The surface this binder covers is a largely hydrophobic, helical patch on Alba, a DNA/RNA-binding protein from a Candidatus Bathyarchaeota archaeon. The binder, a 93-residue miniprotein, lay against it with its first and fourth helices.

Target sequence: MSNNIVYIGSKPAMSYCTAVLQVMADNDSVKLMARGRAISHAVDVAEITRNRFLTDLVVDSIEIGTEELESERGEPRNVSNITITLKK

Starting binder: MKKLTLSNRKRFLSALRENYKYFSEDFGLTTEEVQQMGEDFLQAAQEEPPNQPAAFAAAAAKALKKTKKKTKKKKKKIAKFALFLYALFKLLF

Predicted complex (target, then binder):
Amino acid sequence: MSNNIVYIGSKPAMSYCTAVLQVMADNDSVKLMARGRAISHAVDVAEITRNRFLTDLVVDSIEIGTEELESERGEPRNVSNITITLKK
Amino acid sequence: MKKLTLSNRKRFLSALRENYKYFSEDFGLTTEEVQQMGEDFLQAAQEEPPNQPAAFAAAAAKALKKTKKKTKKKKKKIAKFALFLYALFKLLF
Repeated sequence: MSNNIVYIGSKPAMSYCTAVLQVMADNDSVKLMARGRAISHAVDVAEITRNRFLTDLVVDSIEIGTEELESERGEPRNVSNITITLKK
Repeated sequence: MKKLTLSNRKRFLSALRENYKYFSEDFGLTTEEVQQMGEDFLQAAQEEPPNQPAAFAAAAAKALKKTKKKTKKKKKKIAKFALFLYALFKLLF
């Protein structure tokens, strides 16, 4: 994992909030990255962290995109992604 | 560089108190467990200047003593909450 990137998957939100707090101890910003259905979870993590625990943290940018991934059947599939940058 | 001030202690404990729902849902901890672990963590940090692992270890040890169910799953959740407490402490203090 990069110094300032938290990849958001299916774990409980507070597990990712912990990771964000850890990144922010040594960095000025953090990037939350998620794909597909995890996108909503990444927004939740960003909002919980900045509204409940690090109230001086602001949303610096939100970027969306599309990735091509290989399914388990070997067929290409497009999936949406998001990168949320939070900073002090 | 930050000191254990009354103001920073209040911020730490208020963050826990005001957000019990997240810790209950995500870590499976009761409100009593969250509050007690938070207080135990700060007490350990106050009694001995923390190096990074000492306060974490103290909080985890005290939480394990308070748990009536010592399942592998419960121990994992306690450890994850202790990591959260350490991360929060490091940022606020």

The patch runs along the target helix carrying Met14, Thr18, Leu21 and Ala25, and across to Ile48, Arg52 and Phe53. All structures and changes in binding described here were computed, and none was confirmed by measurement. Each design was compared with its parent, the best design up to that point.

## Design 1: Tyr22 and Gln35

For the variant with tyrosine 22 to phenylalanine and glutamine 35 to lysine, we'd expect weaker binding than the parent's. Phe22 lacked the hydroxyl but still lay against the target's Met14, Ile48 and Arg52, and position 35 made no steady contact either way. The contacts left the drop unexplained.

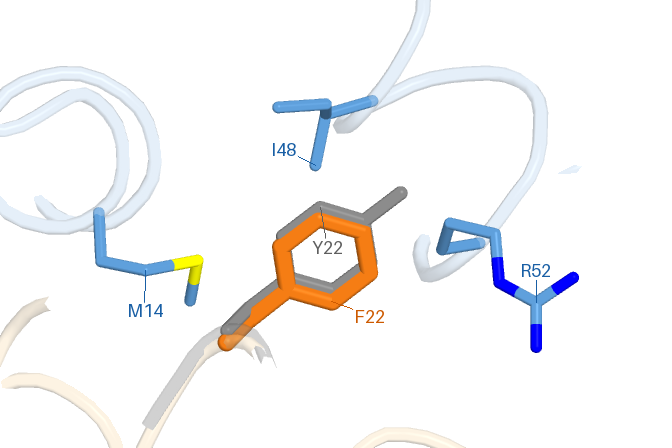
Tyrosine 22 to phenylalanine beside the target's Met14, Ile48 and Arg52, with the old side chain gray, the new one orange and target residues blue. In every panel, a dashed line is a polar contact in that particular model; a bond that most other predictions lack is treated as absent in the text.

## Design 2: Leu83 and Phe84

Changing leucine 83 to phenylalanine and phenylalanine 84 to leucine seemed to hurt predicted binding badly, leaving no reliable pose. In the parent, Leu83 only grazed the target, while Phe84 nestled among its Met14, Thr18, Leu21 and Phe53. Losing that central ring was the likelier cause.

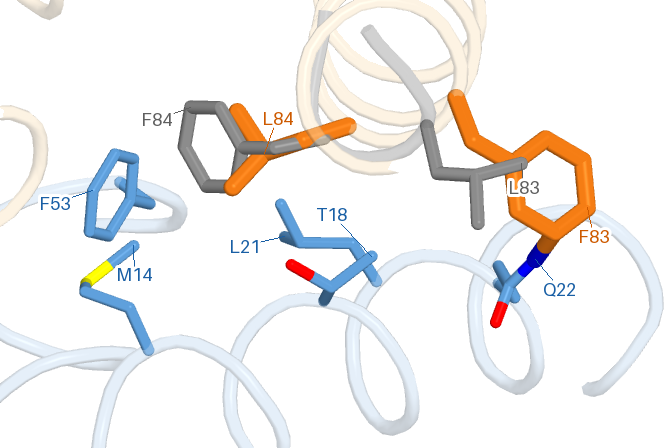
Leucine 83 to phenylalanine and phenylalanine 84 to leucine, with the target's Met14, Thr18, Leu21, Gln22 and Phe53.

## Design 3: Tyr22, Asn51 and Ala60

The model suggested that tyrosine 22 to phenylalanine, asparagine 51 to serine and alanine 60 to leucine left affinity about where it was. Phe22 again kept the tyrosine's contacts, and the other positions stayed off the interface. The hydroxyl looked dispensable in this combination, but the parent remained unchanged.

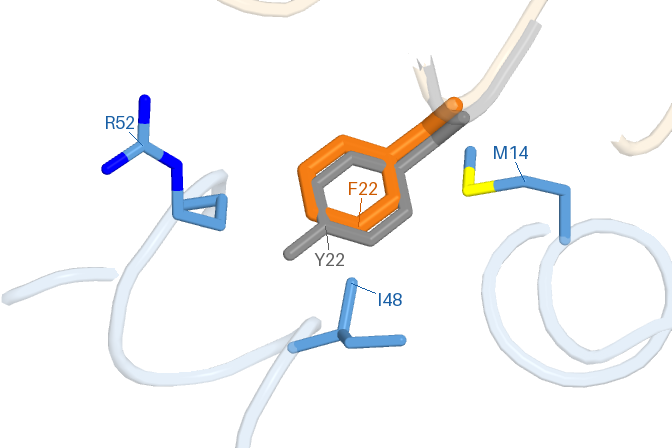
Tyrosine 22 to phenylalanine, with the target's Met14, Ile48 and Arg52.

## Design 4: Lys80 and Phe84

With lysine 80 to glycine and phenylalanine 84 to leucine, we'd expect far weaker binding. The complex could not be modelled with confidence. Lys80 had merely brushed the target's Ser15, so suspicion fell again on the smaller Leu84, though glycine could also have loosened the helix.

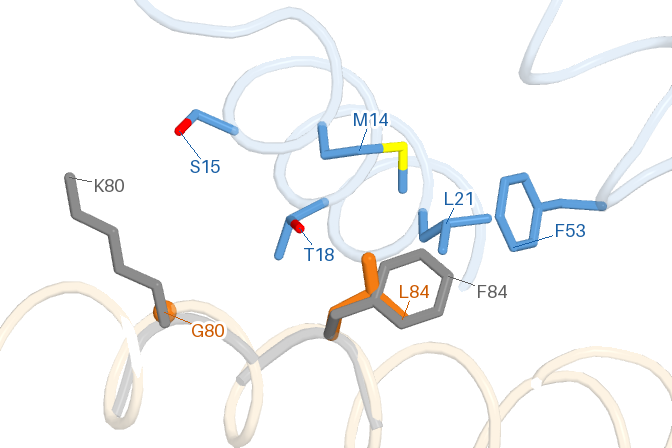
Lysine 80 to glycine and phenylalanine 84 to leucine, with the target's Met14, Ser15, Thr18, Leu21 and Phe53.

## Design 5: Tyr22 and Phe23

Swapping tyrosine 22 to phenylalanine and phenylalanine 23 to tyrosine appeared to do severe harm to modelled binding, and no trustworthy pose emerged. Phe22 had been compatible with the interface before, which pointed to Tyr23. Its hydroxyl may have fitted poorly where Phe23 had met the target's nonpolar Met14 and Phe53.

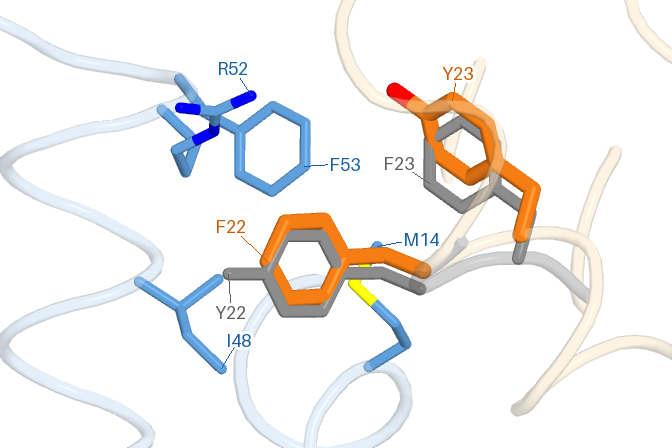
Tyrosine 22 to phenylalanine and phenylalanine 23 to tyrosine, with the target's Met14, Ile48, Arg52 and Phe53.

## Design 6: Tyr22 and Phe23

The model put affinity far lower after tyrosine 22 to aspartate and phenylalanine 23 to leucine. Asp22 formed a salt bridge with the target's Arg52 but left Met14 and Ile48, while Leu23 reached only Phe53. The binder's Asp26 also lost its hydrogen bonds to the backbone of the target's Ala13 and Met14. The charge pair apparently could not repay those losses.

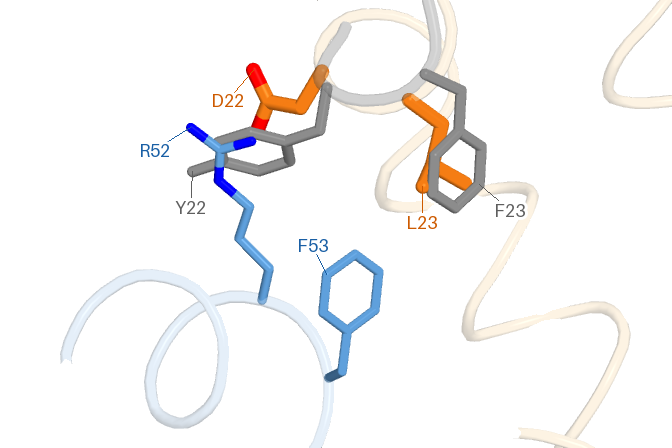
Tyrosine 22 to aspartate and phenylalanine 23 to leucine near the target's Arg52 and Phe53, with the old binder laid onto the new pose.

## Design 7: Glu18 and Phe84

For glutamate 18 to tyrosine with phenylalanine 84 to isoleucine, we'd expect much weaker binding than the parent's. No dependable pose was found. Glu18 had made a backbone hydrogen bond with the target's Arg52, which tyrosine could in principle keep. More plausibly, branched isoleucine could not replace the broad ring at 84.

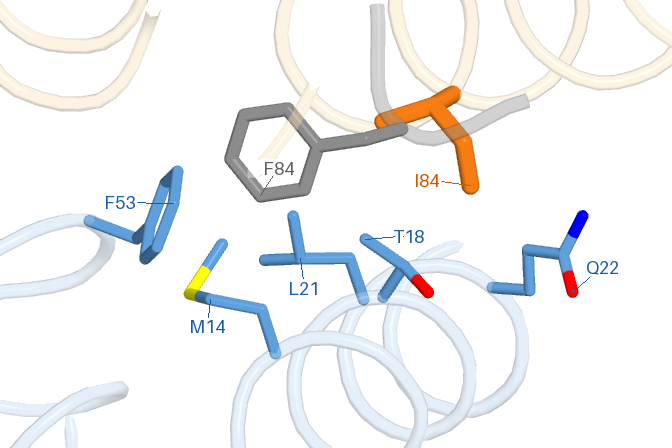
Phenylalanine 84 to isoleucine, with the target's Met14, Thr18, Leu21, Gln22 and Phe53.

## Design 8: Phe23 and Asp26

Changing phenylalanine 23 to leucine and aspartate 26 to glutamine seemed to do little to predicted binding. Leu23 kept the target's Phe53 but lost Met14. Gln26 still touched Met14, without the old backbone hydrogen bonds, while the binder's Asn19 gained one to the target's Arg52. The pair was not kept, but its tolerance implicated Asp22 in design 6.

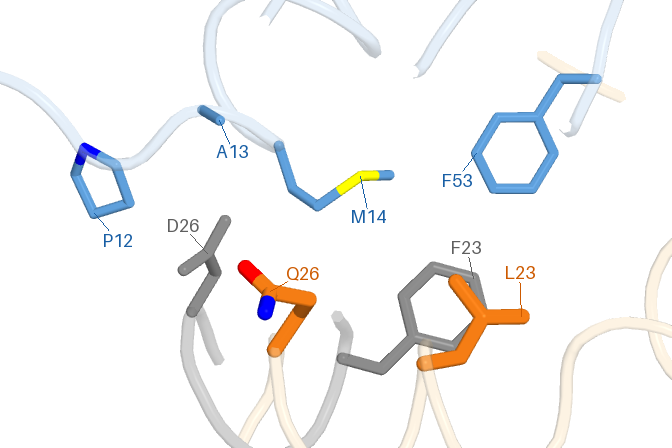
Phenylalanine 23 to leucine and aspartate 26 to glutamine, with the target's Pro12, Ala13, Met14 and Phe53.

## Design 9: Ala44 and Leu91

The model suggested that alanine 44 to isoleucine and leucine 91 to valine raised affinity. Val91 met the same target residues as leucine had: Leu21, Met24, Ala25 and Leu54. Position 44, in the second helix, stayed off the interface. A snugger fit or a better-packed binder was possible, but the contacts didn't say. This design became the parent.

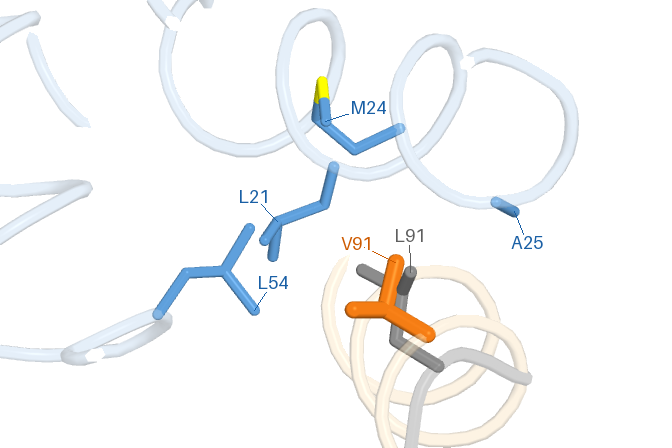
Leucine 91 to valine, with the target's Leu21, Met24, Ala25 and Leu54.

## Design 10: Ala15, Phe23 and Phe84

With alanine 15 to valine, phenylalanine 23 to leucine and phenylalanine 84 to histidine, we'd expect far weaker binding. Val15, Leu23 and His84 all touched the target's Phe53. His84 also hydrogen-bonded to Thr18 but gave up Met14 and Leu21, and the binder's Tyr22 slipped off Met14 and Ile48. A polar ring probably suited this greasy spot poorly.

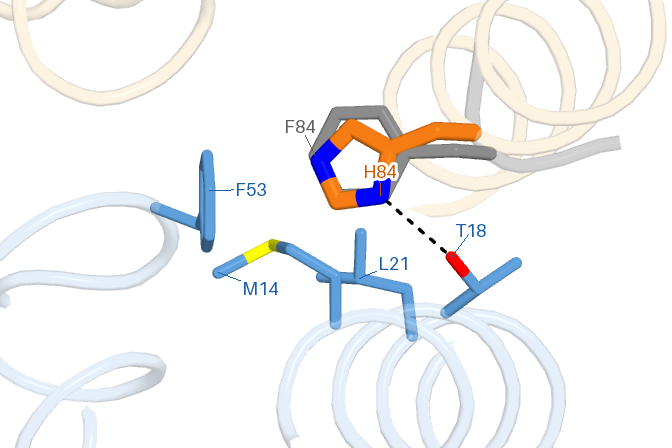
Phenylalanine 84 to histidine, with the target's Met14, Thr18, Leu21 and Phe53.

## Design 11: Tyr22 and Phe89

Changing tyrosine 22 to phenylalanine and phenylalanine 89 to isoleucine seemed to hurt computed binding. Phe22 added the target's Phe53 to its contacts, but the binder's Asn19 lost that residue, and its Asp26 lost Pro12 and Ala13. Position 89 had no steady target contact, so any effect from it was presumably indirect.

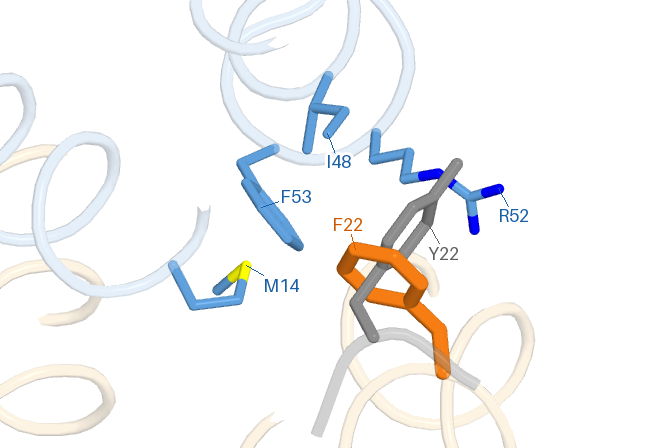
Tyrosine 22 to phenylalanine, with the target's Met14, Ile48, Arg52 and Phe53.

## Design 12: Phe23, Lys80 and Ala87

The model suggested much lower affinity for phenylalanine 23 to leucine, lysine 80 to glutamine and alanine 87 to valine. Leu23 kept the target's Met14 and Phe53, Val87 kept Leu21 and Gln22, and position 80 stayed clear. The binder's Asp26 lost Pro12 and Ala13. Valine may have crowded a close approach between helices, though the contacts hardly explained so large a drop.

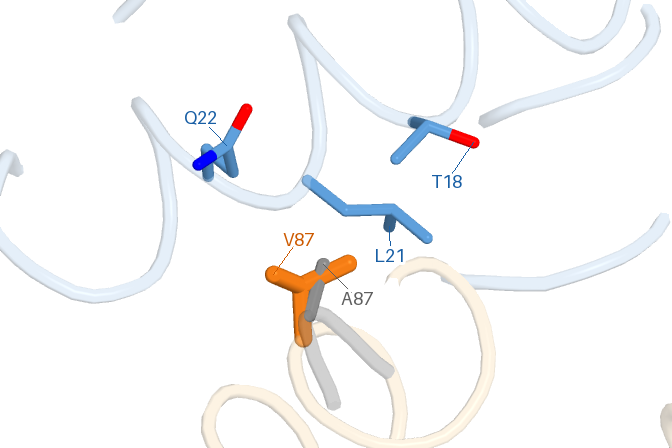
Alanine 87 to valine, with the target's Thr18, Leu21 and Gln22.

## Design 13: Asn19 and Leu83

For asparagine 19 to arginine with leucine 83 to glutamate, we'd expect binding well below the parent's. Asn19 had hydrogen-bonded to the target's Arg52 and rested against it and Phe53, whereas Arg19 made only a backbone hydrogen bond to Arg52. Glu83 gained one to the target's Gln22, but the binder's Tyr22 left Met14 and Ile48. A long, positive side chain beside Arg52 may have displaced the first helix.

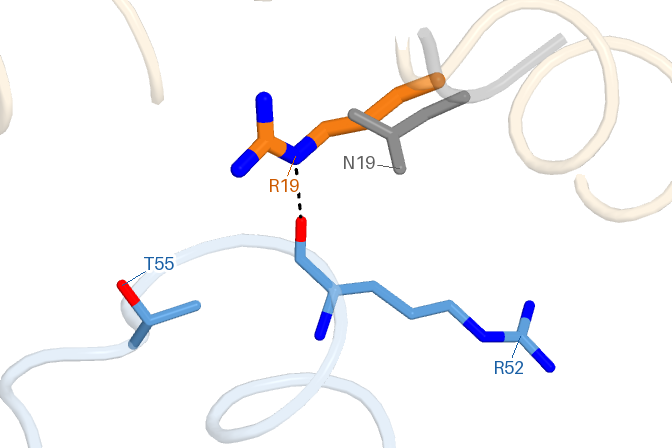
Asparagine 19 to arginine near the target's Arg52 and Thr55, with the old binder laid onto the new pose.

## Design 14: Ala15, Ala55 and Lys90

Together, alanine 15 to isoleucine, alanine 55 to leucine and lysine 90 to arginine seemed to help predicted binding. Ile15 offered more nonpolar surface to the target's Phe53. Arg90 stayed against Ala25 and added a salt bridge to the target's Asp26, while position 55 remained off the interface. Either contact could have contributed, and all three mutations were carried forward.

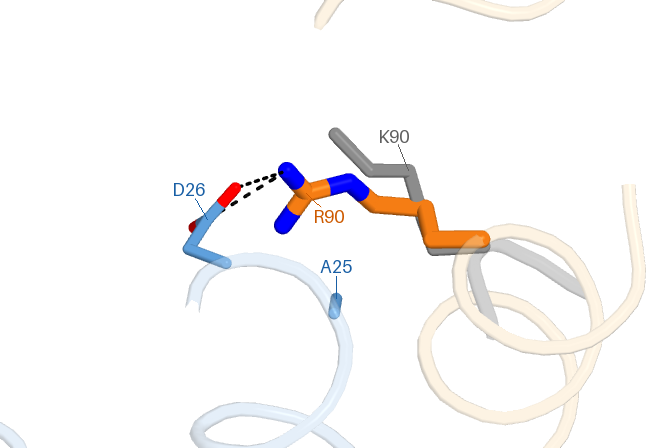
Lysine 90 to arginine, with the target's Ala25 and Asp26.

## Design 15: Pro53 and Phe93

The model suggested that proline 53 to lysine and phenylalanine 93 to glutamine left affinity higher than before. Neither position touched the target steadily, and the binder's Glu18 lost its backbone hydrogen bond with Arg52, so the contacts offered no explanation. Removing a proline from the third helix may have steadied the fold. This became the new parent.

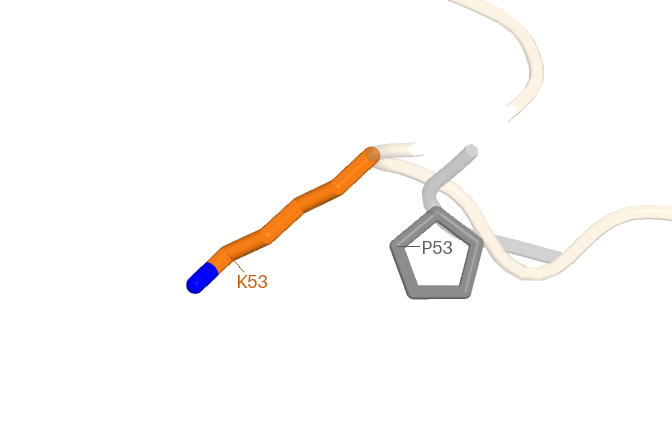
Proline 53 to lysine, with no target residue close enough to draw.

## Design 16: Leu4, Phe23 and Asp26

With leucine 4 to valine, phenylalanine 23 to leucine and aspartate 26 to glutamine, we'd expect binding on par with the parent's. Position 4 lay off the interface. As in design 8, Leu23 lost the target's Met14 and Gln26 lost the backbone hydrogen bonds, at little apparent cost. The parent was retained.

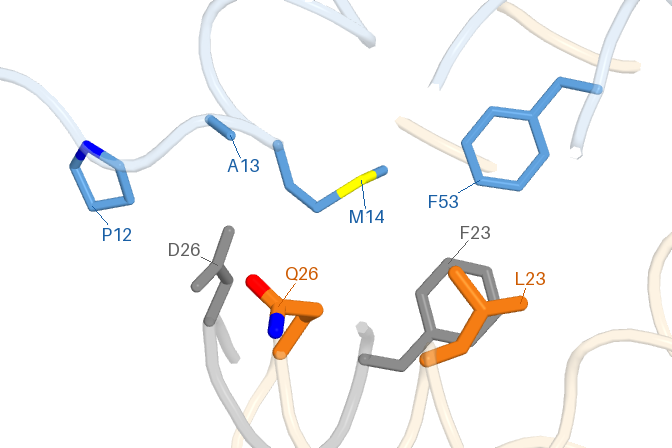
Phenylalanine 23 to leucine and aspartate 26 to glutamine, with the target's Pro12, Ala13, Met14 and Phe53.

## What this target wants

Design 15, which included the mutations from designs 9 and 14, was the best overall. It had a confidently modelled interface and was predicted to bind far better than the starting binder.

Final binder: MKKLTLSNRKRFLSILRENYKYFSEDFGLTTEEVQQMGEDFLQIAQEEPPNQKALFAAAAAKALKKTKKKTKKKKKKIAKFALFLYALFRVLQ

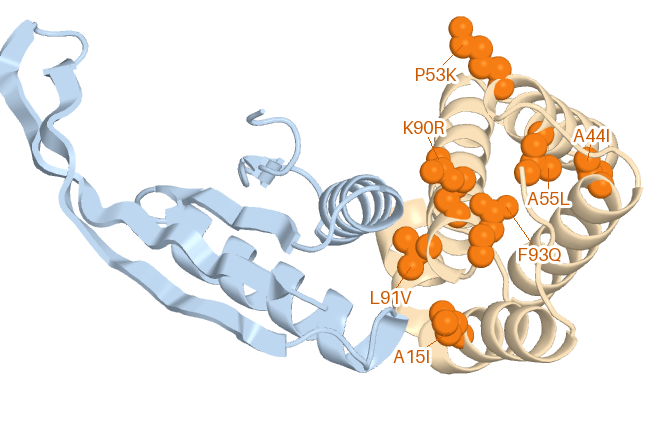
The final complex, with the target pale blue, the binder pale orange and side chains that differ from the start as orange spheres.

The predictions favored hydrophobic cover over the target's Met14, Leu21 and Phe53, centered on the binder's Phe84 and supported by an aromatic ring at 22, preferably tyrosine. Position 23 suited phenylalanine, with leucine tolerated alongside Gln26. Compact Asn19 sat by the target's Arg52, while the binder's Ala87, Leu88 and Val91 lined the target's Leu21. At the edges, the favored designs carried Ile15 against Phe53 and Arg90 against the target's Asp26, though neither was tested alone.

The choices to avoid, each also seen only in combination, were leucine, isoleucine or histidine at 84, aspartate at 22, tyrosine at 23, arginine at 19 and perhaps valine at 87. New polar contacts were favored when the hydrophobic packing survived, and did not rescue designs that gave it up.